# Substitutions in a nanobody against a Nocardioides winged helix-turn-helix protein

The target is a winged helix-turn-helix domain-containing protein from Nocardioides, possibly a single domain of it.

Target sequence: MLAVQDVRLDPETGQVWRGDDEIRLARKELQLLRALMARPGDIVTRGELMSEVWQTSFYTSSKTIDVHLGWLRRKLGDDPRNPTLITTHRGRGLRFETHAAGRGA

Starting nanobody and first reference, numbered sequentially along the chain: QVQLVESGGGLVQAGGSLRLSCAASGRTSSINVSGWFRQAPGKERDIVAAIDFVLGKIYYADSVKGRFTISRDNAKNTVYLQMNSLKPEDTAVYYCNALQRRRGSPRYDESWGQGTQVTVSS

In silico complex, binder last:
């Protein structure tokens, strides 16, 4: 069981929860979330995500990541204009945030 | 609750064109993202194009960029996928998708159409 903040992911079943709500994800969305939650608080590079989720190291654009992230954020209730759960770090990658309120994390 | 119905699929020669339609009914004012996905035999369902009404962005898969155009007619609650210069590799079942904000929640619900077959012959 991966658990970061109030998000839980069961790697055996693929079930995901945000708080008490079970969240149904498409396969690419689930794979993206799993890759991020396996390294909570770390920046996961776009190259790592393309390799792990799309099984390719030969790509010219990672915009497919951004599209699937848009679905994933909304399904998790992570505000796409001001995300606080999955943040984008331009030129570096994506991070699943480990803290809710500064020191309380 | 939103219901999505696709239409416009069929058999077409390579180099031809089709326009897919996705008519939405029900609680349509809460739809914030619409998209087209496709699934070819033996492959996973994957995104083709999307329009994000909240961020004001349109996305295309690299394989269709420059050939396909997604658009919306707000008056008809209908999203279109104009497919030009079709290739045999575009053969798939095409699915319409929408994300609708859940009532009383910051989360979204996903709705799918039943799919429409597109077959591109050489």
């Amino acid at each position: 069981m991966l658990a970061v903040q109030d998000v839980r992911l069961d790697p055996e079943t693929g079930q995901v929860w945000r708080g008490d709500d079970e969240i149904r994800l498409a396969r690419k969305e689930l794979q993206l979330l799993r890759a991020l939650m396996a390294r909570p608080g770390d920046i996961v590079t776009r190259g790592e995500l393309m390799s792990e989720v799309w099984q390719t190291s030969f790509y010219t654009s990672s915009k497919t990541i951004d599209v699937h992230l848009g679905w994933l954020r909304r399904k998790l209730g992570d505000d796409p204009r001001n995300p606080t759960l999955i943040t984008t770090h331009r030129g570096r990658g994506l991070r699943f945030e480990t803290h809710a309120a500064g020191r309380g994390a | 609750q939103v219901q999505l119905v696709e239409s416009g699929g069929g058999l077409v020669q390579a180099g031809g064109s089709l326009r897919l339609s996705c008519a939405a009914s029900g609680r349509t004012s809460s739809i914030n993202v619409s998209g087209w996905f496709r699934q070819a035999p033996g492959k996973e369902r994957d995104i083709v194009a999307a329009i994000d009404f909240v961020l004001g962005k349109i996305y295309y898969a690299d394989s269709v960029k420059g050939r396909f155009t997604i658009s919306r007619d707000n008056a008809k609650n209908t999203v279109y996928l104009q497919m030009n210069s079709l290739k045999p590799e575009d053969t798939a079942v095409y699915y319409c998708n929408a994300l609708q904000r859940r009532r009383g929640s910051p989360r979204y619900d996903e709705s799918w159409g039943q799919g429409t077959q597109v077959t591109v012959s050489s």

All structures and binding effects described here are predicted by computation rather than measured in a laboratory.

## 1. Tyr59 to His

Changing Tyr59 to His in CDR2 gives a predicted loss. Both rings rest against Val67 on a target helix, so the contacts leave the loss unexplained, though the smaller, more polar histidine may cover valine less well.

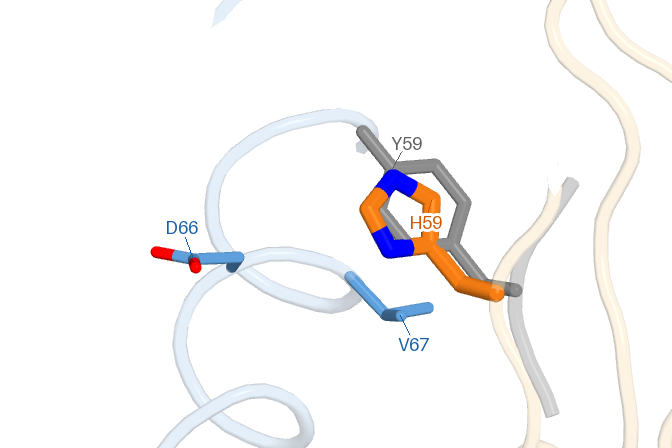
Tyr59 to His near target Asp66 and Val67, with the old side chain gray, the new one orange and target residues blue. The close-ups each come from a single predicted structure, whose polar contacts are dashed; the text goes by what most predictions agree on, which may be fewer bonds.

## 2. Val33 to Ala

With Val33 to Ala in CDR1, predicted affinity increases, and this mutant becomes the reference. Alanine keeps valine's contacts with the target's helical Trp71 and Arg74. Binder Asn32 gains a hydrogen bond to that arginine, while Phe37 and Ile47 leave the tryptophan and Glu110 loses its hydrogen bond to it. A smaller side chain may let CDR1 settle more comfortably.

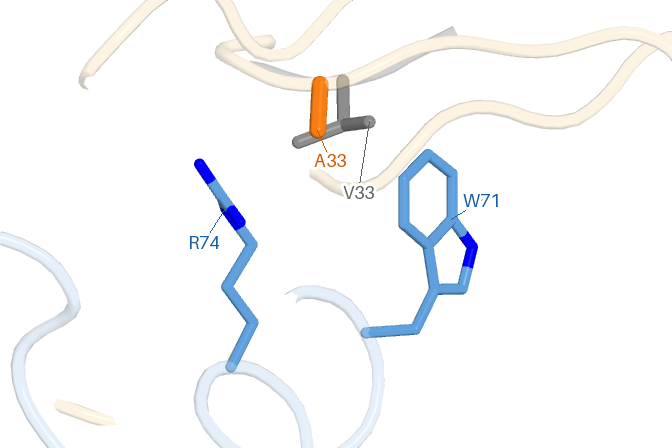
Val33 to Ala beside target Trp71 and Arg74.

## 3. Ser34 to Met

Ser34 to Met, also in CDR1, comes out far behind in the prediction. Either residue only grazes target Trp71, but binder Asn32 loses its bond to target Arg74, and binder Pro106 leaves target Gly77. The longer side chain may disturb neighboring loops while adding little contact.

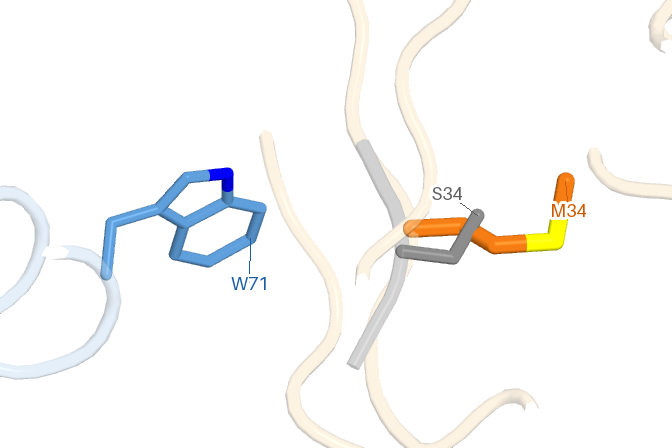
Ser34 to Met near target Trp71.

## 4. Arg107 to Leu

The CDR3 substitution Arg107 to Leu ranks lower. Arginine forms a salt bridge with target Asp21 and a hydrogen bond to the backbone of target Arg18, despite their like charges. Leucine gives up both, keeps touching those residues and reaches target Ile23 and Leu76. Binder Asn32 also loses its bond to target Arg74. Here the added hydrophobic contact apparently falls short of compensating.

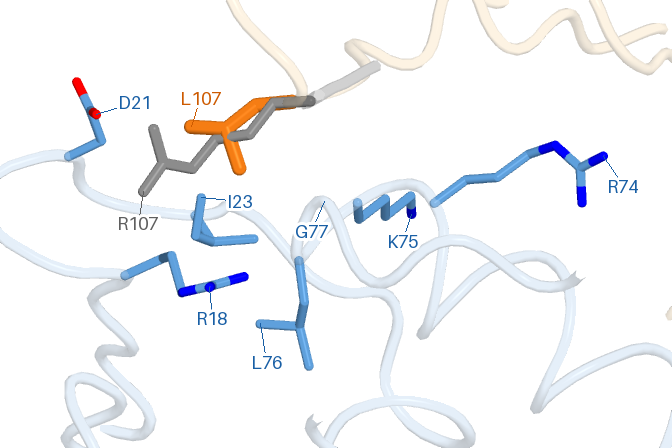
Arg107 to Leu among target Arg18, Asp21, Ile23 and Leu76.

## 5. Tyr108 to His and Glu110 to Asp

Together, Tyr108 to His and Glu110 to Asp in CDR3 yield a predicted gain and are carried forward. Histidine retains tyrosine's packing and backbone pairing with target Arg74 and adds a hydrogen bond to that residue's backbone. The shorter aspartate preserves the salt bridge to target Lys75. Binder framework Asp46 also gains hydrogen bonds to target Trp54 and His68. This mutant alone cannot apportion the credit.

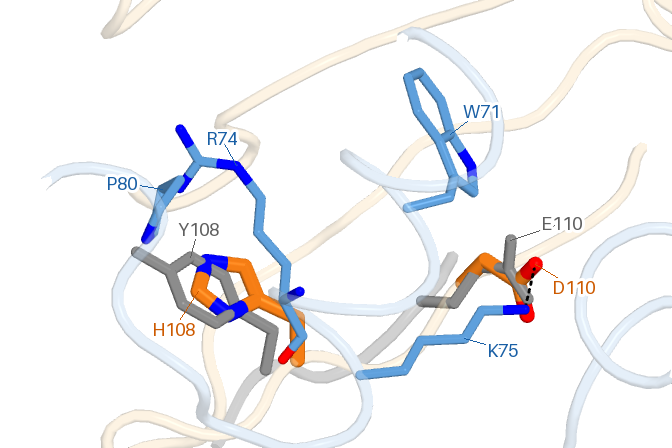
Tyr108 to His and Glu110 to Asp near target Trp71, Arg74 and Lys75.

## 6. Asp52 to Thr and Tyr59 to Leu

Pairing Asp52 to Thr with Tyr59 to Leu in CDR2 is expected to reduce affinity sharply. Neutral threonine forfeits aspartate's salt bridge to target Arg74 and makes no lasting contact. Leucine touches target Lys63 and Val67 but lacks the hydrogen bond that tyrosine makes to target Thr64 in this reference. Either loss could matter.

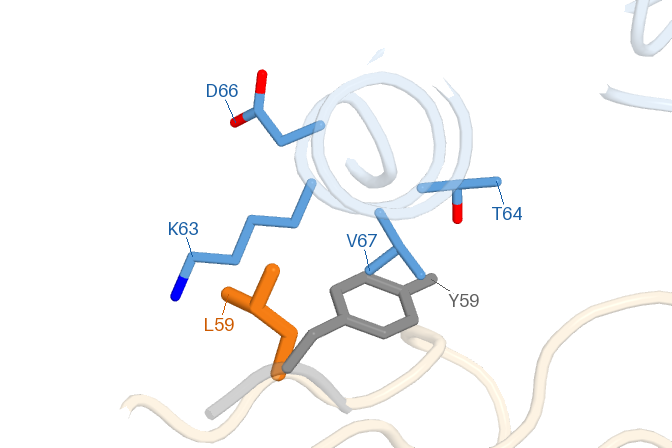
Tyr59 to Leu near target Lys63, Thr64 and Val67.

## 7. Leu99 to Tyr

Leu99 to Tyr in CDR3 brings a large predicted loss. Leucine nestles against target Trp71, Arg74 and Lys75, and a rigid aromatic ring may not fit there. The mutant cannot be placed reliably on the target, so its contacts are unknown.

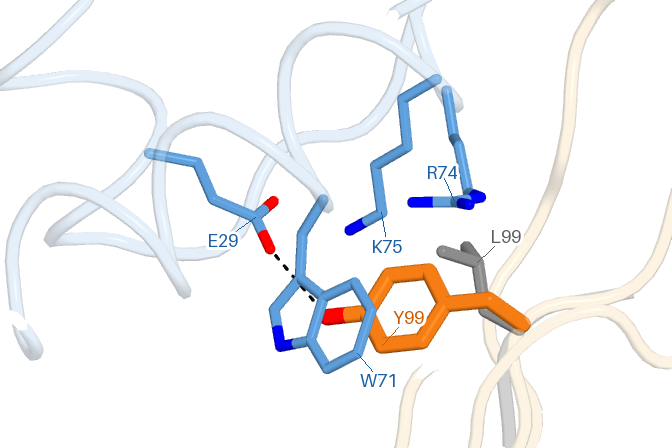
Leu99 to Tyr near target Trp71, Arg74 and Lys75.

## 8. Arg107 to Leu

On the present reference, Arg107 to Leu comes out ahead in the prediction and is kept. Leucine again trades the salt bridge to target Asp21 for packing against target Arg18, Asp21, Ile23 and Leu76, while binder Arg102 gains a hydrogen bond to the target's Glu22 backbone. Unlike in mutant 4, the outgoing arginine has no bond to target Arg18, so replacing it may cost less. A substitution's value can depend on its background.

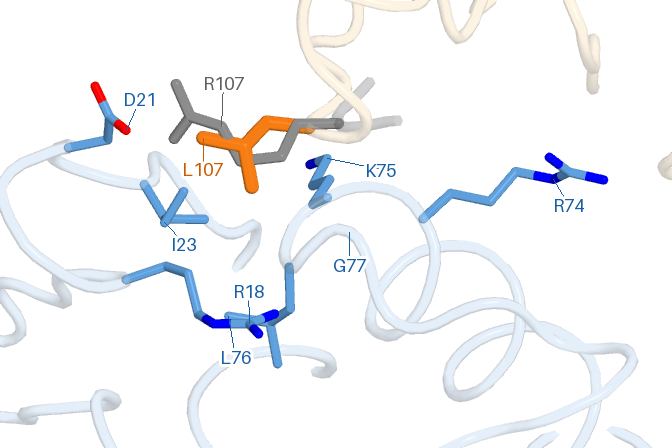
Arg107 to Leu beside target Arg18, Asp21, Ile23 and Leu76.

## 9. Ala50 to Leu and Arg102 to Lys

Predicted affinity decreases steeply with Ala50 to Leu in CDR2 plus Arg102 to Lys in CDR3. Leucine keeps alanine's contact with target Trp71 and reaches target Val67, possibly crowding the helix. Lysine preserves the charge but loses arginine's hydrogen bond to the target's Glu22 backbone. The two effects cannot be separated.

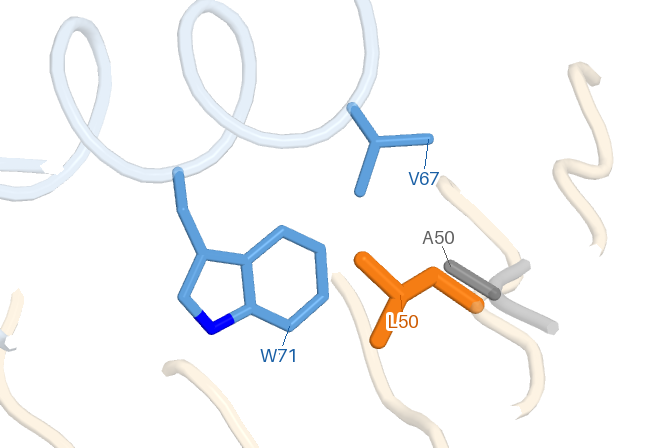
Ala50 to Leu beside target Val67 and Trp71.

## 10. Tyr59 to Leu and Pro106 to Met

The mutant combining Tyr59 to Leu with Pro106 to Met in CDR3 ranks lower. Leucine adds target Lys63 and Asp66 to the existing Val67 contact, whereas methionine only brushes target Gly77, where proline sat snugly. Losing proline's rigidity might loosen CDR3, but either substitution could be responsible.

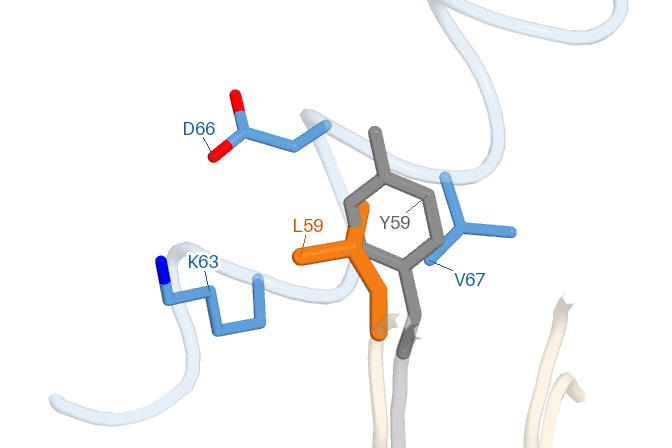
Tyr59 to Leu near target Lys63, Asp66 and Val67.

## 11. Gly35 to Val and Tyr59 to His

Gly35 to Val in CDR1, alongside Tyr59 to His, falls far behind in the prediction. No dependable arrangement of the complex emerges. Glycine lies at the fringe of target Trp71, perhaps without room for a branched side chain, though His59, facing target Val67, was already unfavorable alone.

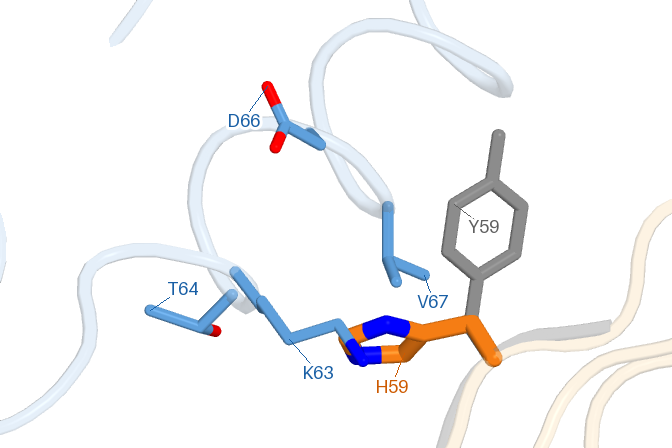
Tyr59 to His, laid onto the reference's pose, near target Lys63, Thr64, Asp66 and Val67.

## 12. Leu99 to Gln

Leu99 to Gln is expected to reduce affinity greatly. Glutamine still meets target Trp71 and Arg74 but loses Lys75. A polar amide probably suits the tryptophan ring and the hydrocarbon stems of these basic residues poorly. Taken with the tyrosine result, this suggests that both shape and hydrophobicity matter.

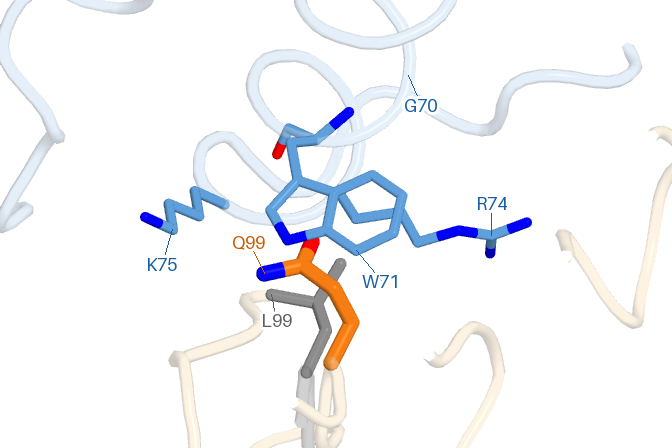
Leu99 to Gln among target Trp71, Arg74 and Lys75.

## 13. Gly35 to Asp and Arg102 to Ser

A large predicted loss follows Gly35 to Asp with Arg102 to Ser. Aspartate presses on target Trp71, which glycine only skims, and may bury an unpaired charge. The short serine loses the bond to the target's Glu22 backbone. Both are plausible causes, and neither is tested alone.

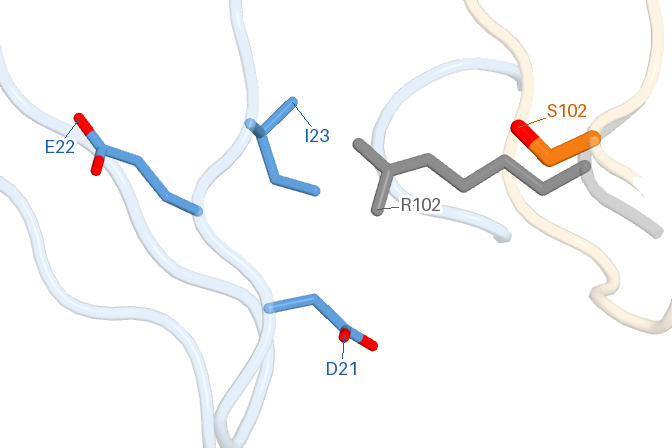
Arg102 to Ser near target Asp21, Glu22 and Ile23.

## 14. Asp52 to Glu and His108 to Glu

Asp52 to Glu together with His108 to Glu ranks far lower. Glu52 keeps the salt bridge to target Arg74 and Glu108 adds another, but histidine's hydrogen bonds to that residue's backbone disappear. Binder Leu55 also leaves target Pro80 and Arg81. Extra charge pairing seems a poor substitute for the original fit.

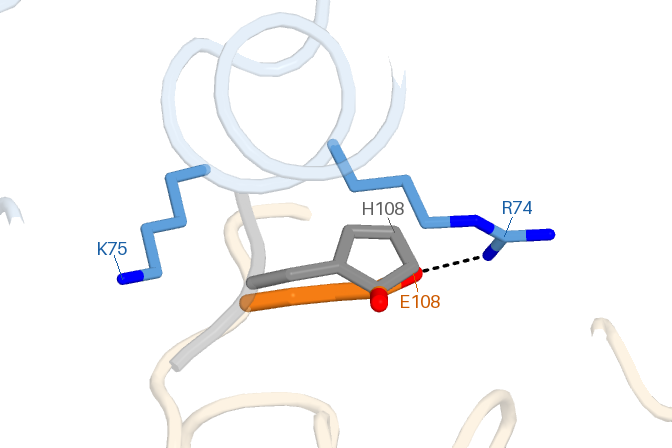
His108 to Glu beside target Arg74 and Lys75.

## 15. Ala33 to Asp

For Ala33 to Asp, predicted affinity decreases. Aspartate keeps the contact with target Trp71 and gains a salt bridge to target Arg74, which already pairs with binder Asp52. Stripping water from a carboxylate beside the tryptophan may cost more than the bridge returns.

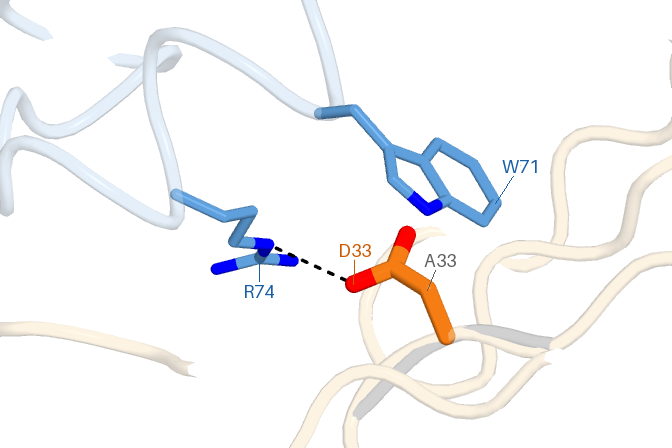
Ala33 to Asp beside target Trp71 and Arg74.

## 16. His108 to Tyr

Reverting His108 to Tyr comes out behind in the prediction. Backbone pairing with target Arg74 survives, but histidine's additional hydrogen bond goes, and binder Leu55 leaves target Pro80 and Arg81. This isolates a preference for histidine in the current background, plausibly owing to that bond.

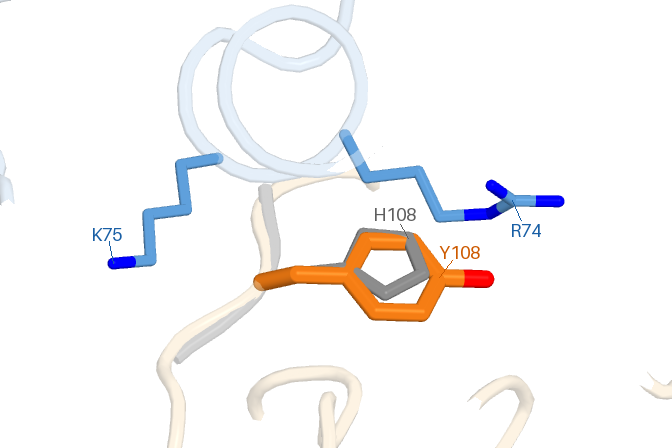
His108 to Tyr beside target Arg74 and Lys75.

## 17. Leu107 to Lys

Leu107 to Lys leaves predicted affinity essentially unchanged, so leucine stays. Lysine's long stem retains contact with target Arg18, Asp21 and Ile23. It loses target Leu76 but forms a salt bridge to target Asp21, apparently an even trade.

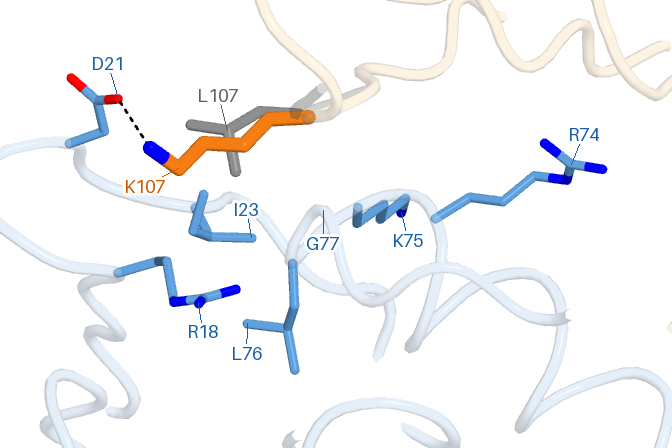
Leu107 to Lys among target Arg18, Asp21, Ile23 and Leu76.

## 18. Leu107 to Asp

Leu107 to Asp produces a large predicted loss. Of leucine's packing partners, only target Ile23 remains, and the new carboxylate sits near the like charge of target Asp21. The binder shifts, and Asp107 pairs with target Arg103. Repulsion and lost hydrophobic contact probably both contribute.

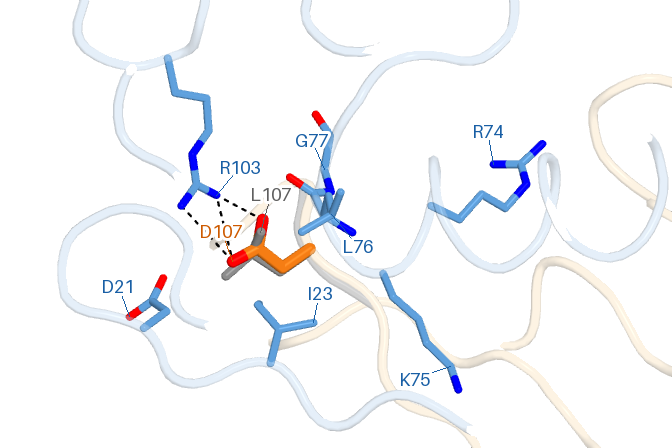
Leu107 to Asp near target Asp21, Ile23 and Arg103.

## What this target wants from a binder

The best design is mutant 8, which carries Val33 to Ala, Arg107 to Leu, Tyr108 to His and Glu110 to Asp. It ranks far higher than the start, and its interface is predicted with confidence.

Final sequence: QVQLVESGGGLVQAGGSLRLSCAASGRTSSINASGWFRQAPGKERDIVAAIDFVLGKIYYADSVKGRFTISRDNAKNTVYLQMNSLKPEDTAVYYCNALQRRRGSPLHDDSWGQGTQVTVSS

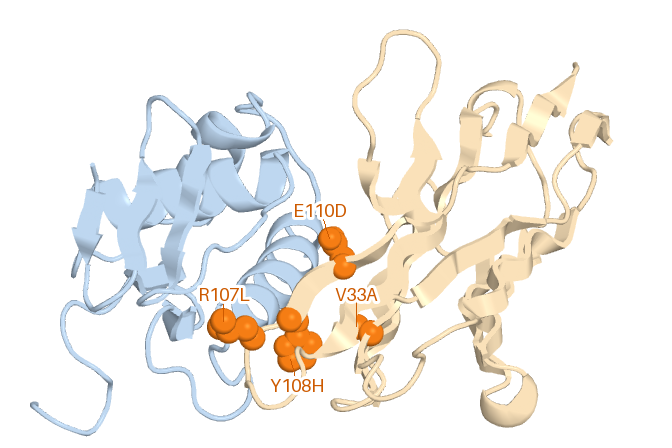
The final complex, with the target pale blue, the binder pale orange and the substituted side chains as orange spheres.

The predictions favor a close fit around the target helix bearing Trp71, Arg74 and Lys75. On the binder, that means a small nonpolar Ala33, an aliphatic Leu99, and His108 bonding to the target's Arg74 backbone. Binder Asp52 and Asp110 supply acids for target Arg74 and Lys75, and Tyr59 covers target Val67. Binder position 107 suits leucine or lysine in the final background, since both can lie across the patch around target Ile23.

The predictions disfavor methionine at binder position 34, tyrosine or glutamine at 99, and aspartate at 33 or 107. Keeping binder Gly35, Ala50, Asp52, Arg102 and Pro106 looks prudent, although each is changed only alongside another substitution. Above all, avoid adding bulk or charge against target Trp71, and do not assume that another salt bridge will raise predicted affinity.